The target is a nuclear transport factor 2 family protein from Kineosporia.

Target sequence: MMSSVLEDLVQASTVSPVAMREVLARYLADEIEVRHQPADPTDGVYPAKTLLEALAQREELFTTLMPDYAETSRVSGDGDEITVELNLTGTLPDGTAIDVRGTDVVLVREGRIVRLTGSFDAEQMRPLVQALQG

Starting binder sequence: SRTPLEVIESIIDFNERIVDDLEEAGDDSDDAEVRFIAARIKFFLIPLLRALAEGGGSEEAERLLRRLEELLRRVRRRQ

Co-folded model of the target and the binder:
């Protein structure tokens, strides 16, 4: 039987961030709406290939910057609206620890991912922002 | 294996190619792609490169920062 977006994301979340990106590559519509809560200047509609490359580059950079970088996820929801809870952890070169939680809501229409809505805890982001800004 | 600065340089190369293509396309370039590139540079690449270079004054990191700042200026001229 053919898998659904939800089933494939659930399976990939137990494997790796690469597996998660491979599921996105299979199901993203050609153009994808990206939103944030609260709204962000980067909200908009992007080519799927641009988003996929940005995610891969981010992971490569973080893994290179932080040898202990880890990304974990937990997936829930139904076939039309899927919640991905993310946790990003690692240690910056100056010794600062990061531990950031976020949530992406994945909207599915006609078997394709058409929108990602992201949110993250501002308190958990503050140490990372401060470390990067000096 | 690649160093962090080599990874950053490859990402800059990739985005420069996109901006080159957008500039050739003229005024009806894709606004979403311009916004995406600007956001990646401003909120992601510059902060990470500065963190990577902290405490060193690395000539390579400073050169890459100048390239990113120039690329951001090119992108902002289109916004």
């Amino acid at each position: 039987m053919m898998s659904s977006v939800l089933e494939d994301l659930v399976q990939a979340s137990t494997v790796s961030p690469v597996a998660m990106r491979e599921v996105l590559a299979r199901y993203l519509a050609d153009e994808i709406e990206v939103r944030h809560q609260p709204a962000d200047p980067t909200d908009g509609v992007y080519p799927a290939k641009t988003l996929l490359e940005a995610l891969a580059q981010r992971e490569e950079l973080f893994t290179t910057l932080m040898p202990d970088y880890a990304e974990t996820s937990r997936v829930s929801g139904d076939g039309d609206e899927i919640t991905v809870e993310l946790n990003l952890t690692g240690t910056l070169p100056d010794g600062t620890a990061i531990d950031v939680r976020g949530t992406d809501v994945v909207l599915v229409r006609e078997g394709r991912i058409v929108r990602l809505t992201g949110s993250f805890d501002a308190e958990q982001m503050r140490p990372l922002v401060q470390a990067l800004q000096g | 294996s690649r160093t962090p600065l080599e990874v950053i340089e490859s990402i800059i190369d990739f985005n420069e190619r996109i901006v080159d293509d957008l500039e050739e396309a003229g005024d009806d370039s894709d606004d979403a792609e311009v916004r995406f590139i600007a956001a990646r540079i401003k909120f992601f690449l510059i902060p990470l490169l500065r963190a990577l270079a902290e405490g060193g004054g690395s000539e390579e990191a400073e050169r890459l920062l100048r390239r990113l700042e120039e690329l951001l200026r090119r992108v902002r001229r289109r916004q």

Nothing here is measured in a lab: every structure and every effect on binding is a computed prediction.

## Candidate 1

Q: With R40Y+F44V, would you expect a stronger or weaker binder?

A: Weaker, by prediction. The binder's second helix loses a positive charge and a large aromatic group. Neither this design nor the start docks convincingly, so contacts offer no explanation.

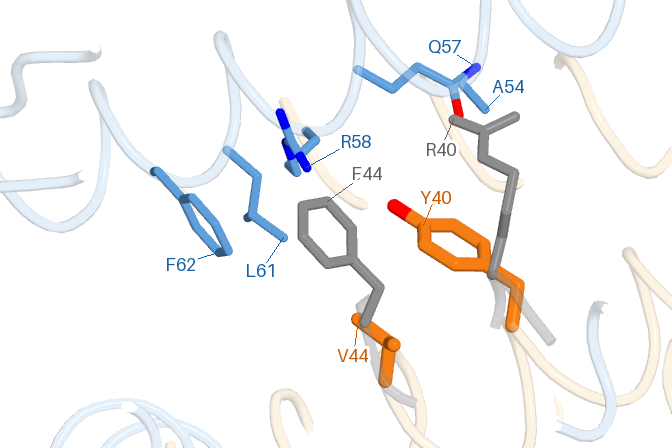
R40Y+F44V near target A54, Q57 and L61, with old side chains gray, new ones orange and target residues blue. The close-ups each come from a single predicted structure, whose polar contacts are dashed; the description keeps to bonds found in a majority of the models.

## Candidate 2

Q: What does L52K do to predicted binding?

A: It weakens it. A charged lysine replaces a nonpolar leucine in the second helix, and the binder's placement stays uncertain.

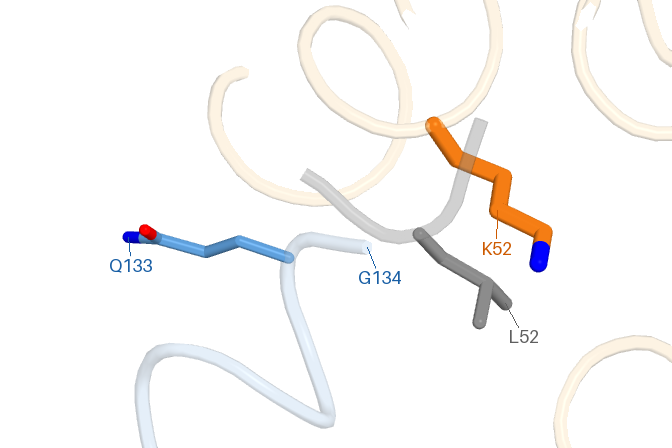
L52K near target Q133 and G134, with the old binder laid onto the new pose.

## Candidate 3

Q: Briefly: I11K+E33L and modelled binding?

A: The pair impairs it. The first helix gains a charge and the second loses one, with no reliable contacts to show which matters.

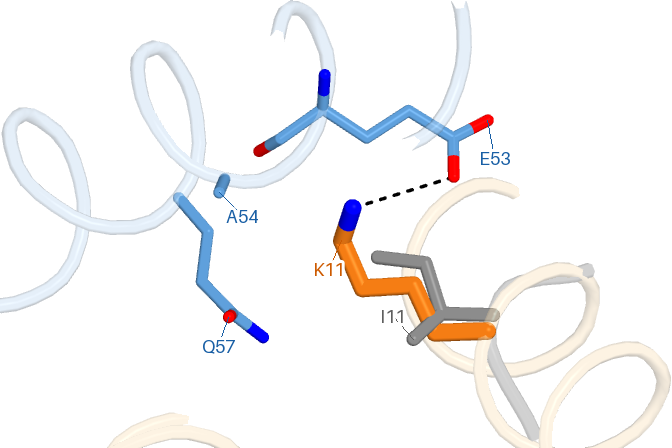
I11K near target E53, A54 and Q57, with the old binder superimposed on the new pose.

## Candidate 4

Q: What consequence is V7K+L52F expected to have for binding?

A: Binding becomes weaker. Both side chains grow, one turning charged and the other aromatic. The docking is too uncertain to suggest why this hurts.

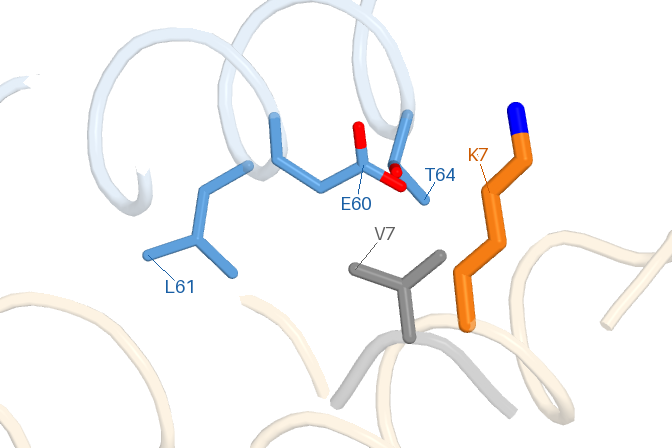
V7K near target E60, L61 and T64.

## Candidate 5

Q: Is V7I+E54F predicted to be better, worse or a tie?

A: Worse. Added nonpolar bulk on the first two helices still leaves the binder without a settled position.

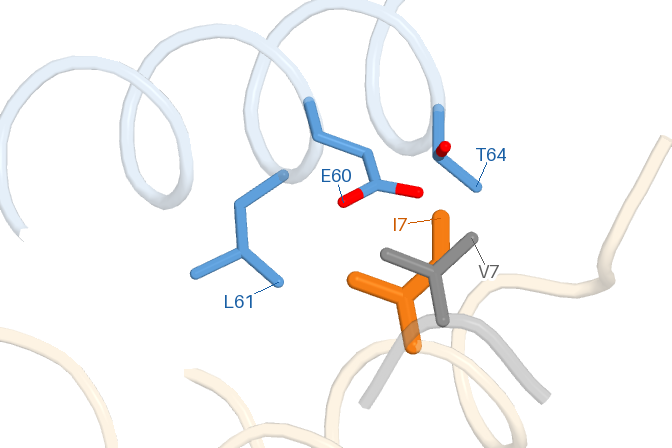
V7I near target E60, L61 and T64.

## Candidate 6

Q: How would you summarise the computed effect of F14N?

A: Reduced binding. A small amide replaces an aromatic ring on the first helix, with no dependable interface to interpret.

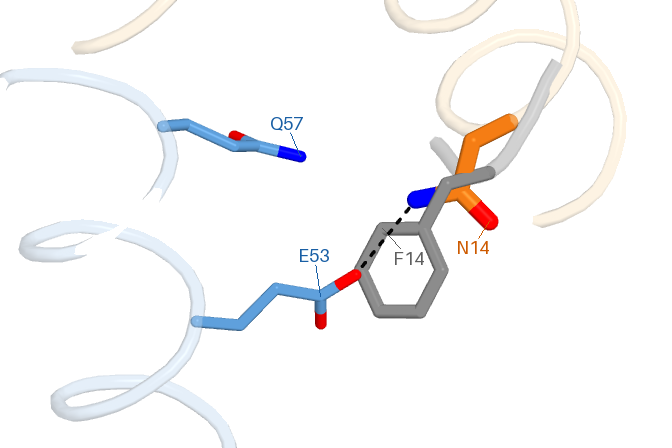
F14N near target E53 and Q57.

## Candidate 7

Q: Would you expect L48F to make a stronger or weaker binder?

A: Neither; the prediction is comparable to before. This second-helix position stays hydrophobic and the docking stays unresolved. The start remains the running best.

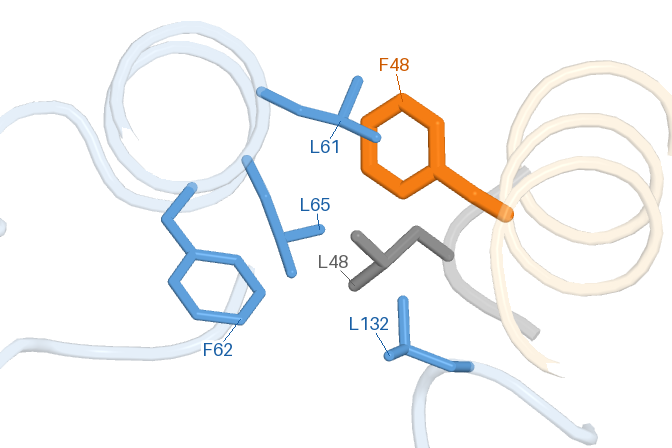
L48F near target L61, F62, L65 and L132.

## Candidate 8

Q: What does R40S+P47H do to modelled binding?

A: It weakens it. Removing proline can ease helix formation, but paired with the loss of arginine it brings no credible pose.

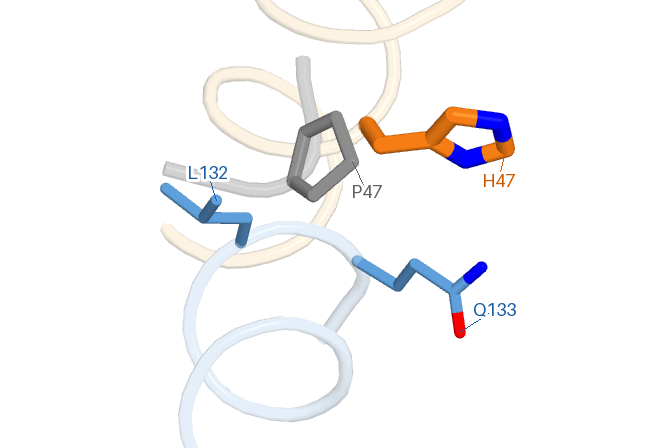
P47H near target L132 and Q133.

## Candidate 9

Q: Briefly: D30N+F43N and predicted binding?

A: The pair improves it greatly and becomes the running best. The binder now docks in a defined way, yet its loop residue N30 has no lasting target contact and N43, on the second helix, only grazes target V129. These contacts do not explain the gain, and neither change can be credited alone.

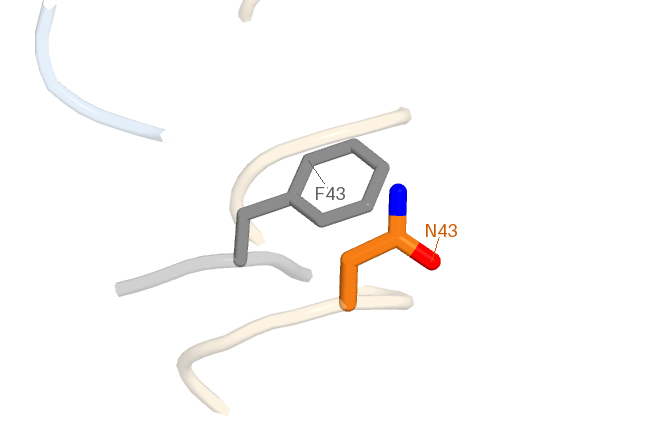
F43N, with no target residue close enough to draw.

## Candidate 10

Q: What is the expected consequence of F14R+I18Y+R40S+F44L for binding?

A: Binding becomes much weaker, and the defined pose is lost. In the running best, binder F14 rests on target E53, I18 brushes T50, and R40 lies against A54 while hydrogen-bonding to Q57. Binder F44 meets the target's hydrophobic L61, M125 and V129. With all four altered, the cause cannot be singled out.

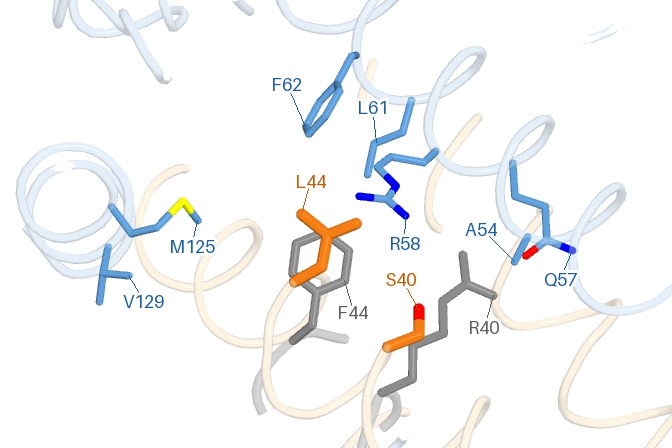
F44L+R40S near target A54, Q57, L61, M125 and V129.

## Candidate 11

Q: Would you tag the prediction for F14M+A32E better, worse or tie?

A: Far worse, with no reliable docking. Besides replacing the ring against target E53, this alters binder A32, which fits against the target's strand residues G44 and Y46. Glutamate may be too large and charged for that spot, though it is not tested alone.

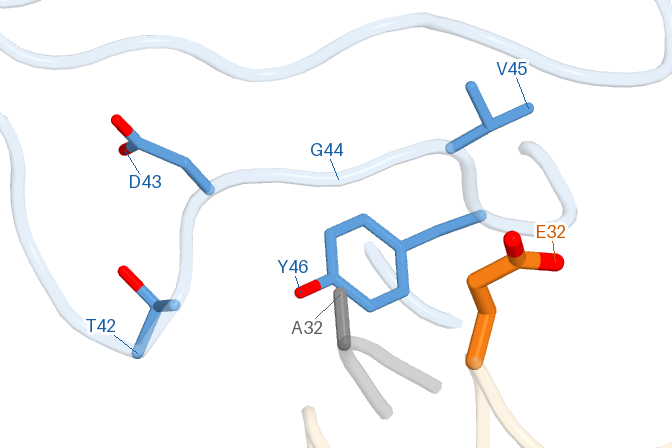
A32E near target D43, G44 and Y46.

## Candidate 12

Q: In summary, what is the modelled effect of E33V?

A: Enhanced binding, so E33V joins the running best. On the second helix, the glutamate touches target P47 and T50 and hydrogen-bonds to T50. Valine gives up that bond and leans on target Y46 instead. A compact nonpolar group probably suits this aromatic ring, and it avoids the cost of stripping water from a charge.

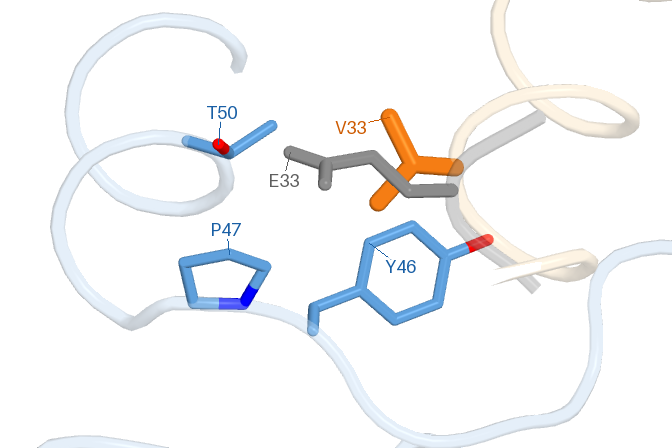
E33V near target Y46, P47 and T50.

## Candidate 13

Q: Should I11H give a stronger or weaker predicted binder?

A: Much weaker. The isoleucine sits against target Q57; histidine keeps that contact, reaches L61 and hydrogen-bonds to E60. Binder L45 also gains L61, but binder P4 loses target L65 and V7 loses L61. The polar ring may unseat the start of the first helix, costing more than its new bond repays.

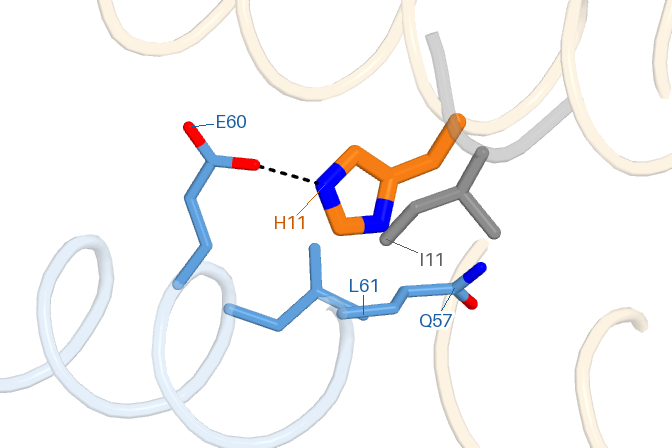
I11H near target Q57, E60 and L61.

## Candidate 14

Q: What does L48Q do to computed binding?

A: It weakens it sharply, and the pose becomes uncertain. Binder L48 nestles among target L61, L65 and L132. In this arrangement, a polar amide probably finds no hydrogen-bond partners to make up for the lost leucine packing.

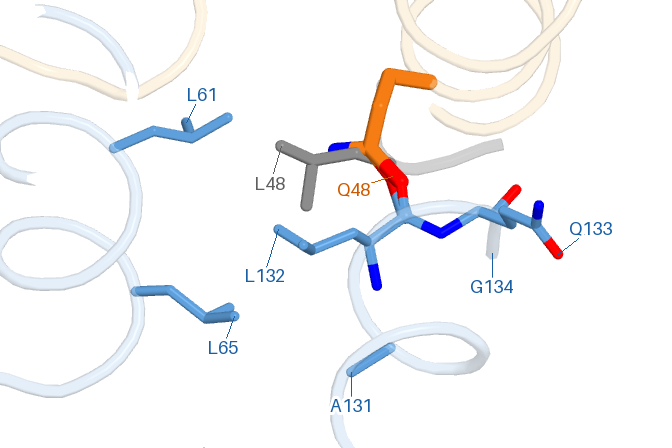
L48Q near target L61, L65 and L132.

## Candidate 15

Q: Briefly: R40A and expected binding?

A: It impairs it severely. Alanine keeps neither the arginine's packing against target A54 nor its hydrogen bond to Q57. Binder I11 gains target L61, while P4 loses L65. The long side chain appears to anchor the binder to this target helix.

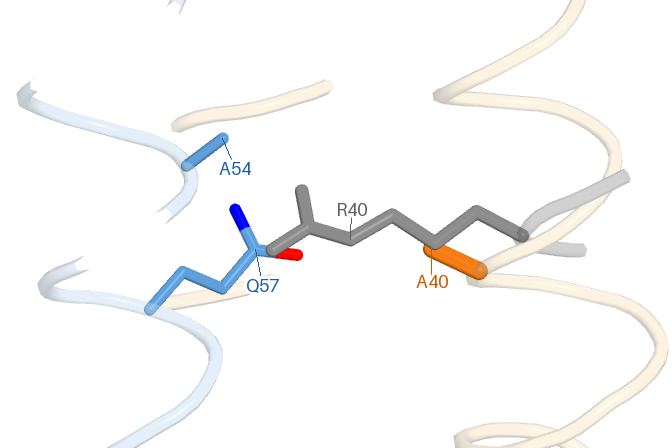
R40A near target A54 and Q57.

## Candidate 16

Q: What consequence does R40Q have for predicted binding?

A: Binding becomes much weaker. Glutamine can hydrogen-bond, yet it holds on to neither target A54 nor Q57. Binder P47 picks up target Q133, and P4 again loses L65. Polarity alone seems insufficient without arginine's reach or its charged tip.

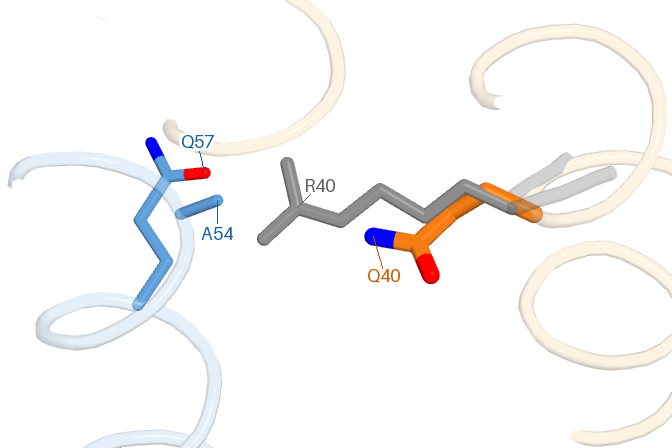
R40Q near target A54 and Q57.

## Candidate 17

Q: Better, worse or tie: how does F14L+R35E fare in the model?

A: Far worse, with the docking no longer clear. Binder F14 lies on target T50 and E53, while R35 hydrogen-bonds to the backbone of target loop residues P41 and D43. Glutamate cannot donate such bonds and may be repelled by D43, though F14L could share the blame.

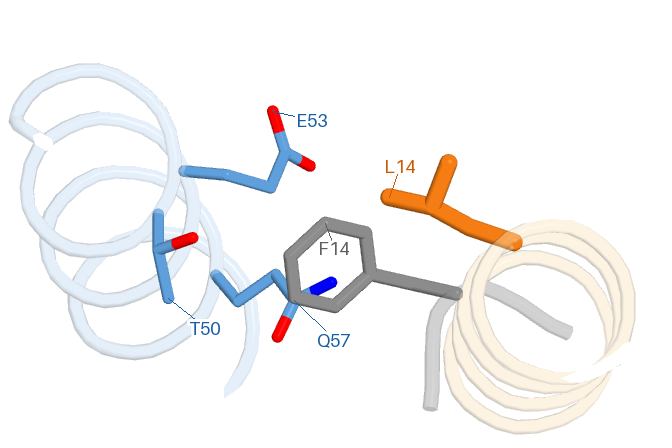
F14L near target T50, E53 and Q57.

## Candidate 18

Q: How would you sum up the predicted effect of F14S+F44L+L48Q+V75A?

A: Enhanced binding, and all four enter the running best. The pose shifts. Binder S14 trades the ring's packing on target T50 and E53 for hydrogen bonds to E53 and Q57. Binder L44 keeps the old contacts with target L61 and F62 and adds L92 and A131.

Binder Q48 leaves target L61 and L132, keeps L65, and reaches L92 and D94, hydrogen-bonding to D94's side chain and backbone. Position 75, on the third helix, makes no lasting target contact before or after. Elsewhere, binder V7, I11 and V33 gain target T64, L61 and T50 respectively, while R40 loses its packing on A54.

L48Q alone is very harmful, so the shift plausibly supplies the polar partner it lacked. The gain belongs to the combination.

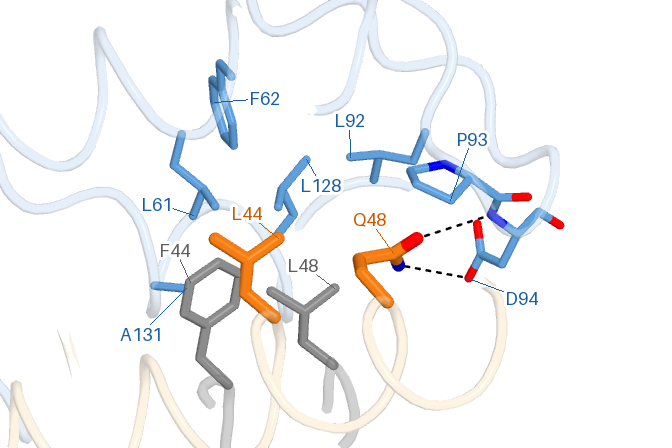
F44L+L48Q near target L61, F62, L92, D94 and A131.

## Candidate 19

Q: With F36Y+N43D, would you expect stronger or weaker binding?

A: Much weaker, by prediction, with no trustworthy pose. Binder F36 packs against target Y46, A54 and Q133, where an added hydroxyl may not fit. Binder N43 rests on target P127 and hydrogen-bonds to its backbone and to Q130; aspartate lacks the side-chain donor that a backbone carbonyl needs. Either change could be responsible.

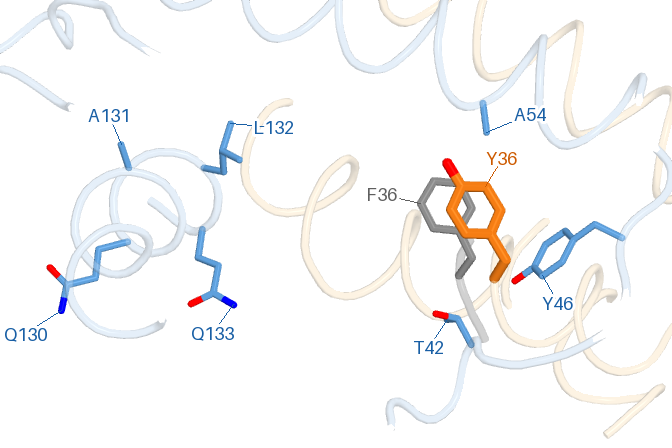
F36Y near target Y46, A54 and Q133.

## What the target wants

The best design overall is candidate 18, carrying F14S+D30N+E33V+F43N+F44L+L48Q+V75A. It has a confidently modelled interface and is predicted to bind far better than the start.

Final binder sequence: SRTPLEVIESIIDSNERIVDDLEEAGDDSNDAVVRFIAARIKNLLIPQLRALAEGGGSEEAERLLRRLEELLRRARRRQ

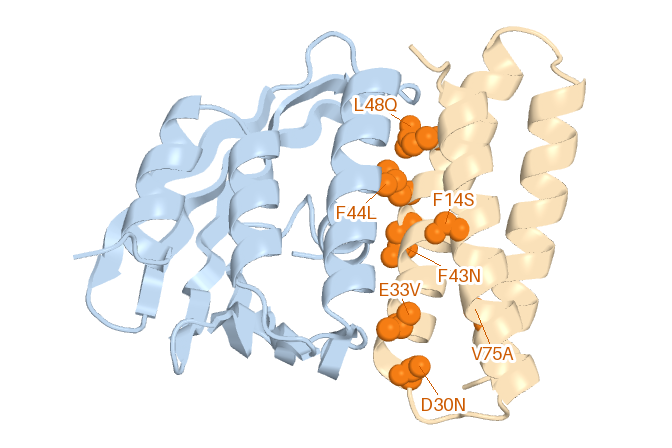
The final complex, with the target pale blue, the binder pale orange and side chains that differ from the start as orange spheres.

The predictions favor a nonpolar centre, with binder V7, I11 and L44 gathered around target L61. They also favor compact A32 and V33, along with aromatic F36, against target Y46.

Around these, they favor well-placed polar groups. Binder R40 bonds to target Q57 and the A54 backbone, and every candidate replacing it fares worse. Binder R35 bonds to the P41 and D43 backbone, N43 to P127 and Q130, and R2 forms a salt bridge with target E60. Binder S14 and Q48 supply bonds to target E53, Q57 and D94, but are supported only as part of the combination that shifts the pose.

The predictions argue against shortening R40, placing histidine at binder position 11, or making position 48 polar without a partner. Acidic residues at binder positions 32, 35 and 43 also look unfavorable, though each appears only alongside another change.